# Nanobody variants against a DUF5753 domain-containing protein

The target was a DUF5753 domain-containing protein from Actinomycetes.

Target sequence: MQGETVAIPYRINNEEPETGGSERPLTETQQVILHCLYSRHSDGRVRQRHLEKITASSEPWVVPFVVQLAGEYVLEILDAIGLGVPGLAVPGSADRRLYGEFIERNPDFFARTERRVVSYWSCHYRWKYEVFGTYPGSALMEAFRAAASEHAGVQWPRHTPPPSAT

Starting nanobody, numbered sequentially along the chain: QVQLQESGGGLVQAGGSLRLSCAASGNTSIIRVMGWYRQAPGKEREFVASINILDRIAYADSVKGRFTISRDNAKNTVYLQMNSLKPEDTAVYYCAVGLSSSTRFLTRPDYWGQGTQVTVSS

Folding the sequences together gives this model.
Amino acid sequence: MQGETVAIPYRINNEEPETGGSERPLTETQQVILHCLYSRHSDGRVRQRHLEKITASSEPWVVPFVVQLAGEYVLEILDAIGLGVPGLAVPGSADRRLYGEFIERNPDFFARTERRVVSYWSCHYRWKYEVFGTYPGSALMEAFRAAASEHAGVQWPRHTPPPSAT
Amino acid sequence: QVQLQESGGGLVQAGGSLRLSCAASGNTSIIRVMGWYRQAPGKEREFVASINILDRIAYADSVKGRFTISRDNAKNTVYLQMNSLKPEDTAVYYCAVGLSSSTRFLTRPDYWGQGTQVTVSS
């Protein structure tokens, strides 16, 4: 979806369906769609479980859900993205191309995510991560930005504080 | 803390295969990512492959399709199967461990092994 606005609901409150019930089995695509929907659930533990499933997908339409979840305040969700998409930080990888292409085509979507990450850090985590560079979201934003830079062939704009020295 | 012991290095002809092993000991419950780096003479240490607690795998582009990383069911040992070896694969191979994410591992692993030499002759 090149040049189209991507809109994802902020939260949903529907209860998860029972697993293994008498209902017809979902196809793989239907399962991934369901996981994407529940990645927006109001309960952070529900979001985390479904995130593991959607990060396994290489389908381009899944990417906005993962990127939006990087703006979460639940640290376990940020960690789950980093574990679920290990190639994101590897130059030339399929994950780099997948996420880089999305970000290049949706710069405002990513910029909003970057600002949300900084806002959550500033409002809720400064006591624990006094420097933004030590906040888990910082490394994740650097990895996404590097993916966009690699895909575009130019340095992608930064909307987060620069990393500090260690 | 965490101790790492590599084995399986050696001399092999180009086109050959080797299998490296890395056993972790100590406080292994905190390990979230295991993998391999390598360092050729006069070069910077470079990422080779990683596997995490979700069984998600990443490879450097230079080894993709030739190397395979795996771990055993106990998750304390990681393996690197190296096939179709080339002289440019000659390096000291280091086992490494990360305590957080694969993204962080690719920047700075938390623990390193002593390294094992792999030499590929032409």

All structures and binding outcomes here were predicted by computation, and none was measured.

## 1. I53R+A58G

I53R+A58G was predicted to bind far worse than the starting nanobody, which stayed as the template for further mutations. In CDR2, I53 had rested against target L83 and A58 against target P86. The variant could not be placed reliably on the target. A charge beside leucine or the loss of alanine's methyl group could each have weakened nonpolar packing, but their effects were not separated.

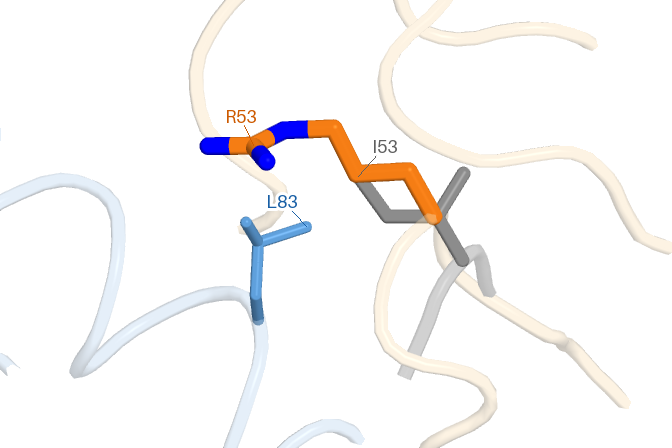
I53R beside target L83, with the old side chain in gray, the new one in orange and the target residue in blue. Throughout, dashed lines are the polar contacts of just the one model drawn; the discussion ignores those that don't recur across predictions.

## 2. N52F

N52F came out far behind the template in the prediction. N52, in CDR2, had lain against target L83 and hydrogen-bonded to its backbone. Phenylalanine cannot make that bond and needs more room, which may explain why no dependable binding arrangement emerged.

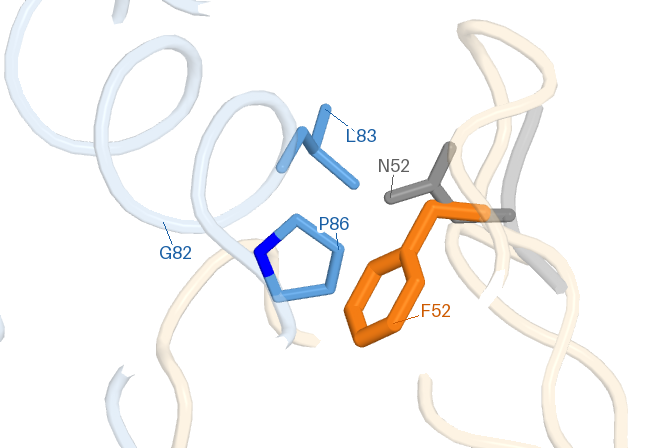
N52F with target G82, L83 and P86.

## 3. I53L+S102D

By the computed score, I53L+S102D was inferior to the template. Leucine at binder position 53 still met target L83. In CDR3, S102 had contacted target P86, whereas D102 only grazed target P136. Binder S101, T103 and L106 also lost their respective contacts with target G82, A139 and V90. This suggested that the aspartate had unsettled CDR3, although neither mutation was tried alone.

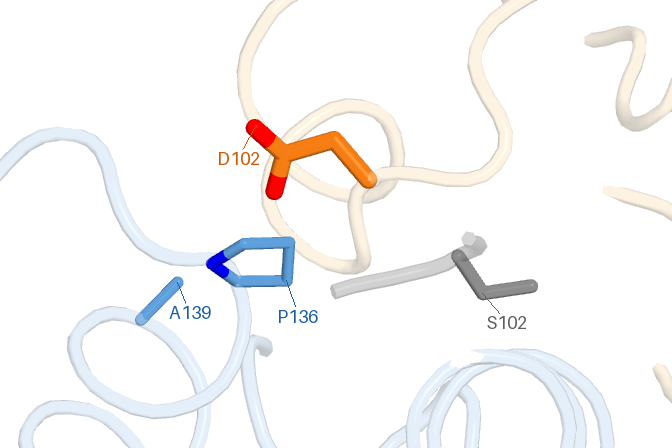
S102D near target P136 and A139, with the old binder laid onto the new pose.

## 4. L54N

The L54N variant was predicted to bind worse. L54, in CDR2, had leaned on target E52 and L83, while asparagine kept only a marginal contact with L83. A polar amide was probably a poor substitute for leucine beside that hydrophobic side chain.

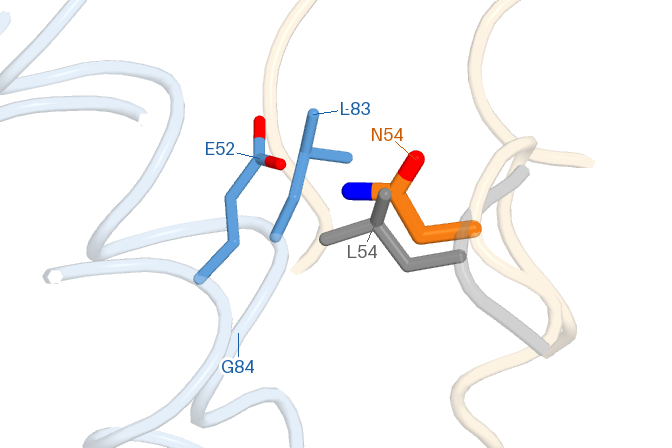
L54N with target E52, L83 and G84.

## 5. N52F+R56I

N52F+R56I fell far behind in the prediction. Binder N52 had hydrogen-bonded to the backbone of target L83. R56, also in CDR2, had bonded to target T55 and the backbones of E52 and G84, while lying against target A56 and P86. Neither new side chain could form hydrogen bonds, and the modelled placement became uncertain. N52F had already caused a large drop alone, so the cost of R56I could not be judged.

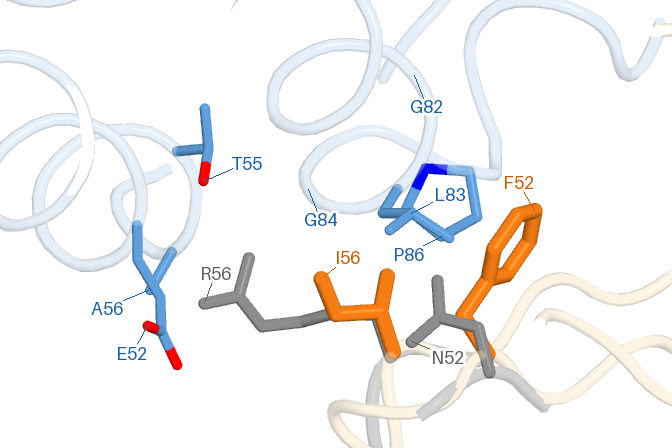
R56I and N52F with target E52, T55, A56, G82, L83, G84 and P86, the variant laid onto the earlier design's pose.

## 6. T107L

T107L was predicted to bind better and became the template. Neither threonine nor leucine at this CDR3 position made a persistent contact with the target, so the contacts did not explain the gain. An effect on the loop's shape was one possibility.

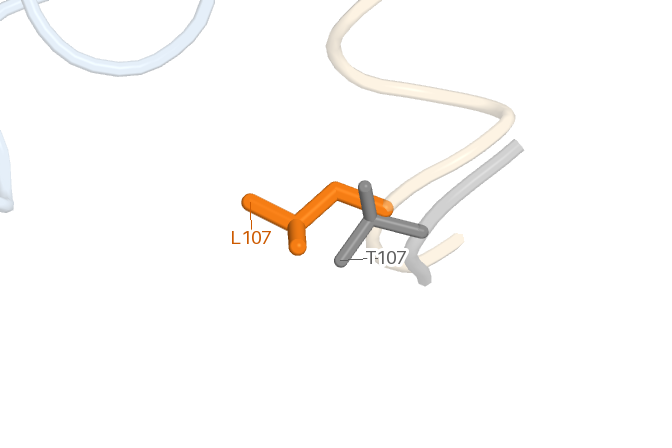
T107L, with no target residue close enough to be drawn.

## 7. N52L+S101T

N52L+S101T was inferior by the computed score to the T107L template. L52 lacked asparagine's hydrogen bond and only brushed target L83, while binder residue 101 moved from target G82 to P136.

The nanobody also shifted on the target. In CDR3, R104 gained a salt bridge with target E142, and L106 and L107 reached target P86 and A89, respectively. In CDR2, I53 and L54 came away from target L83, and R56 lost its bond to the target E52 backbone. The new contacts apparently did not make up for the loosened CDR2.

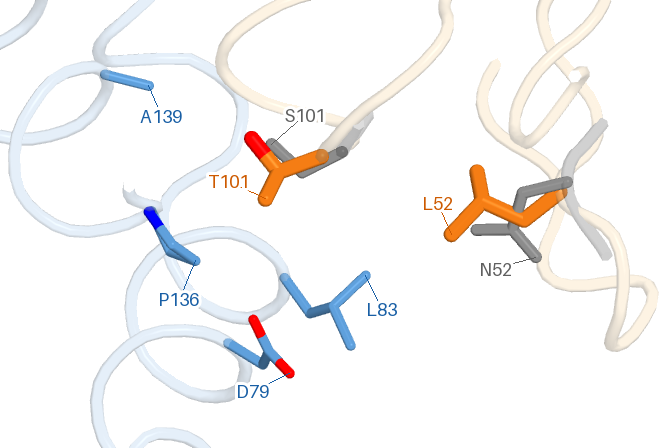
S101T and N52L with target D79, L83, P136 and A139, the old binder laid onto the new pose.

## 8. R56H

With R56H, the nanobody was predicted to bind far worse. Arginine had tied CDR2 to target E52, T55 and G84 through hydrogen bonds, and the histidine variant had no trustworthy placement. Histidine is shorter and mostly uncharged, so it probably could not span the same partners.

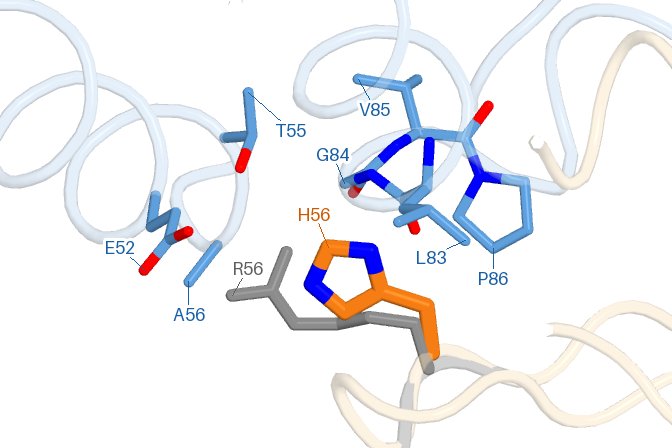
R56H with target E52, T55, A56, L83, G84, V85 and P86, the variant laid onto the earlier design's pose.

## 9. L54Y

L54Y came out behind the template in the prediction. Binder L54 had sat against target L83, but tyrosine found no lasting partner. Together with L54N, this suggested that the position suited a medium-sized aliphatic side chain better than an amide or a large ring.

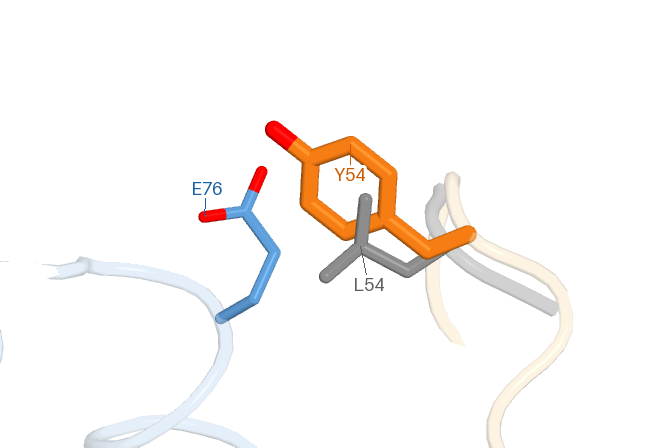
L54Y and target E76, with the old binder laid onto the new pose.

## 10. S102T

S102T was superior by the computed score and joined T107L in the template. Serine had contacted P86 in a target loop. Threonine instead settled against G82 and L83 in the adjoining target helix. Its side chain hydrogen-bonded to target D79 and to the backbones of D79 and L83, and its own backbone also bonded to D79. Threonine keeps serine's hydroxyl and adds a methyl group, a combination that may have helped seat CDR3 on the helix.

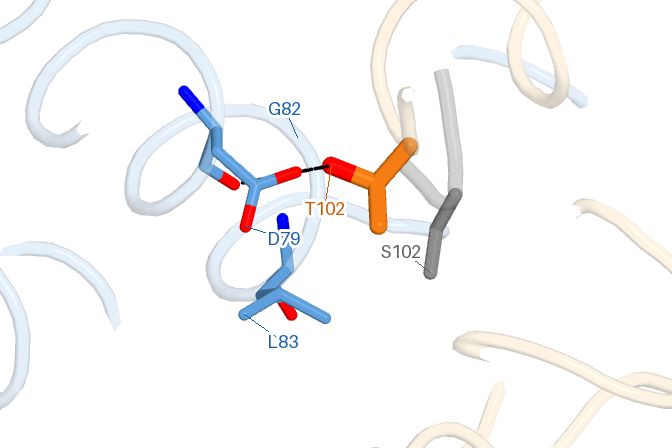
S102T with target D79, G82 and L83, the old binder laid onto the new pose.

## 11. L106S

L106S was predicted to bind worse than the S102T+T107L template. In CDR3, L106 had covered target P86, L88 and A143, whereas serine reached only A89. Binder T103 also lost target L140, and binder L107 lost a contact it had by then formed with target A139. Leucine's nonpolar bulk probably helped hold this stretch of the loop against the hydrophobic patch.

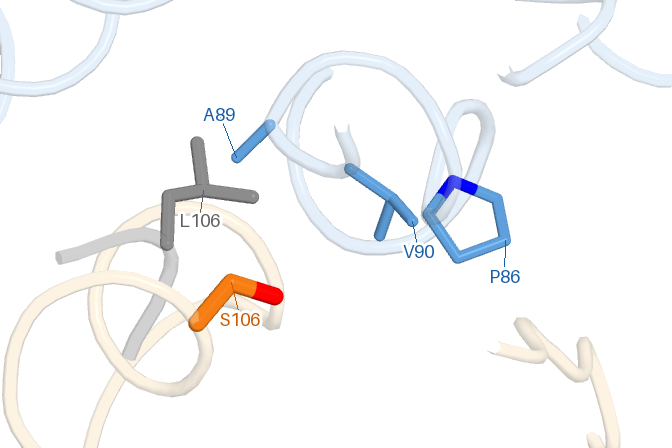
L106S with target P86, A89 and V90, the old binder laid onto the new pose.

## 12. R104S

R104S came out about level in the prediction and was not carried forward. This CDR3 arginine had only skimmed target T134 and A139, and serine stayed at the fringe of A139. The long, charged side chain seemed to contribute little in this pose.

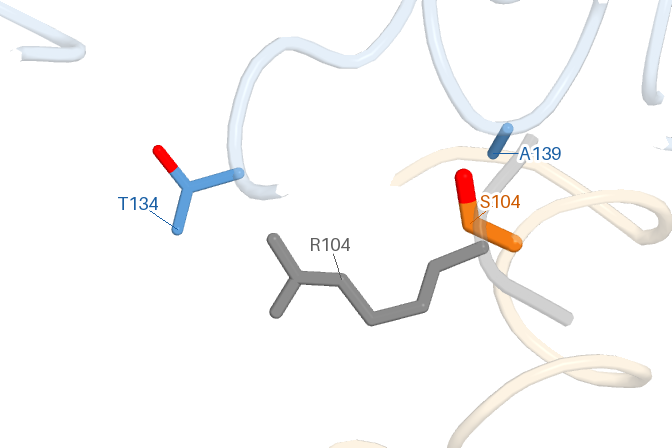
R104S with target T134 and A139.

## 13. S101V

S101V was far inferior to the template by the computed score. Binder S101 had made only glancing contact with target D79 and P136, while valine pressed against D79. A branched, nonpolar group may have crowded that carboxylate, which in the template accepted hydrogen bonds from binder T102.

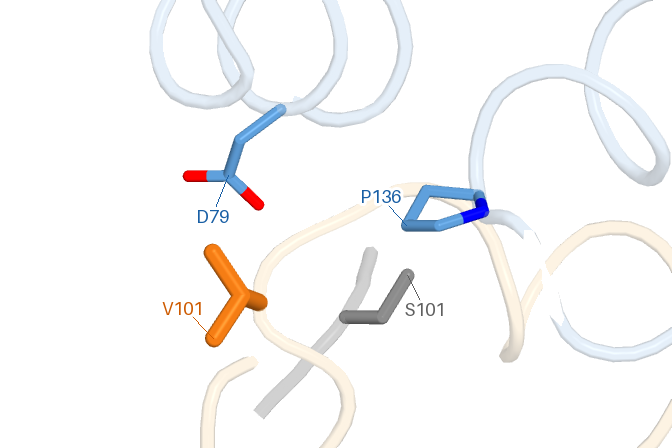
S101V with target D79 and P136.

## 14. A58V+T102G

The prediction put A58V+T102G behind the template. V58 kept alanine's contact with target P86 and added G87 and V90. G102 lost all of threonine's hydrogen bonds and hardly reached target G82 and L83. Elsewhere, binder R32 gained contact with target L83, and binder T103 lost target L140. The missing bonds and glycine's flexibility may have outweighed the added packing, but neither mutation was isolated.

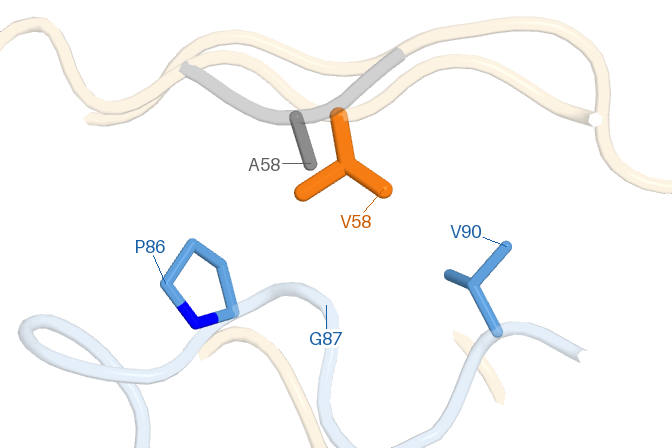
A58V with target P86, G87 and V90.

## 15. R32E

R32E was predicted to bind far worse. In the template, R32 of CDR1 had formed a salt bridge with target D79. Glutamate made no stable contact, and binder T103 again parted from target L140. Reversing the charge probably turned attraction to D79 into repulsion.

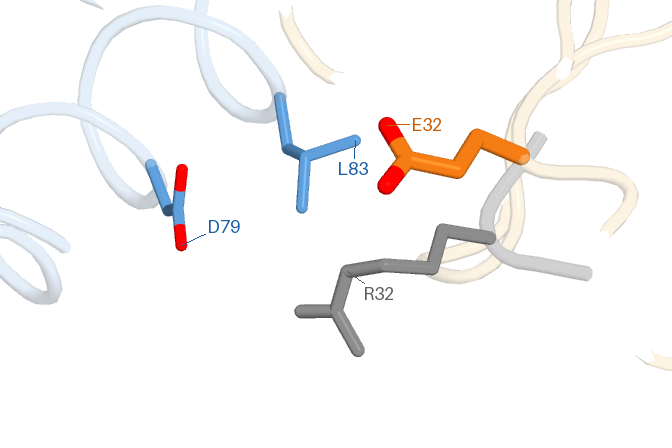
R32E with target D79 and L83.

## 16. S101T

S101T, this time alone, came out far behind in the prediction. Where binder S101 had lightly touched target D79 and P136, threonine lay against D79 and G82, and binder T103 lost target L140. Threonine retains a hydroxyl yet fared like valine, so their shared branched shape was a likelier cause than lost polarity.

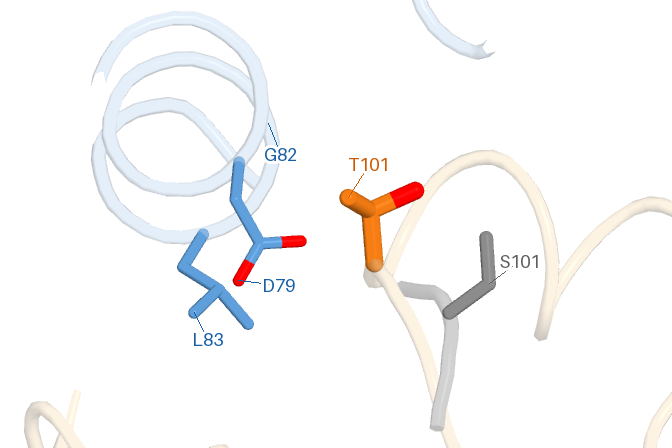
S101T with target D79, G82 and L83, the old binder laid onto the new pose.

## 17. T102N+T103V

T102N+T103V was predicted to bind better than the template, and both mutations were kept. N102 gave up threonine's hydrogen bonds to target D79 and L83 and rested on target P86. Binder T103 had contacted target L78, P136 and L140 and bonded to the P136 backbone, whereas V103 sat against target A139, L140 and A143. Binder L107 lost its contact with target A139.

Valine replaces threonine's hydroxyl with a methyl group, which plausibly suited that nonpolar face of the helix. The gain came despite the lost hydrogen bonds and could be credited only to the pair.

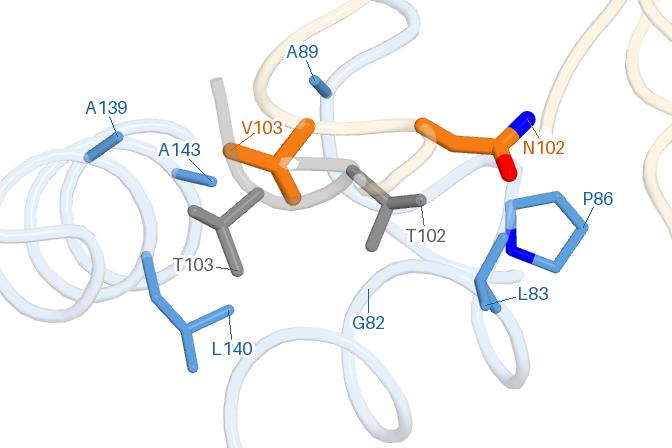
T103V and T102N with target G82, L83, P86, A89, A139, L140 and A143.

## The final design

The best design overall carried S102N+T103V+T107L relative to the starting nanobody. It was predicted to bind far better than the start, and its interface was modelled with confidence.

Final sequence: QVQLQESGGGLVQAGGSLRLSCAASGNTSIIRVMGWYRQAPGKEREFVASINILDRIAYADSVKGRFTISRDNAKNTVYLQMNSLKPEDTAVYYCAVGLSSNVRFLLRPDYWGQGTQVTVSS

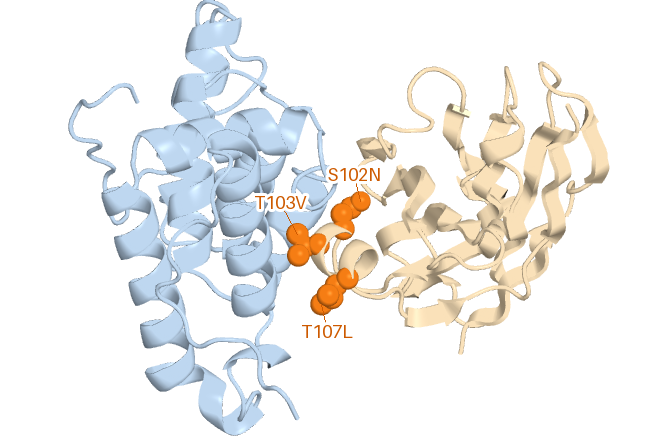
The whole final complex, with the target in pale blue, the binder in pale orange and the side chains that differ from the start as orange spheres.

## What the predictions favored

The predictions favored keeping CDR2 as it began. Binder N52 supplied a compact amide for the backbone of target L83, and R56 a long hydrogen-bond donor for target E52, T55 and G84. The aliphatic binder residues I53 and L54 covered target L83. Along the neighboring target loop, binder A58 met P86, and framework residues F47 and D61 met V90 and G92.

In CDR3, they favored a small, unbranched serine at 101 and a neutral polar residue at 102, either threonine or, together with V103, asparagine. Nonpolar side chains carried the rest of the loop's contact, with V103 on target A139, L140 and A143 and L106 on target A89 and V90. Leucine was preferred at binder position 107 for reasons the contacts did not show, and position 104 tolerated serine. In CDR1, arginine was strongly preferred to glutamate at 32, although its salt bridge to target D79 was not among the final contacts.

The single mutations to avoid most, by prediction, were phenylalanine at binder position 52, histidine at 56, a branched residue at 101 and a negative charge at 32. Replacing L54 with asparagine or tyrosine, or L106 with serine, carried a smaller but clear predicted cost.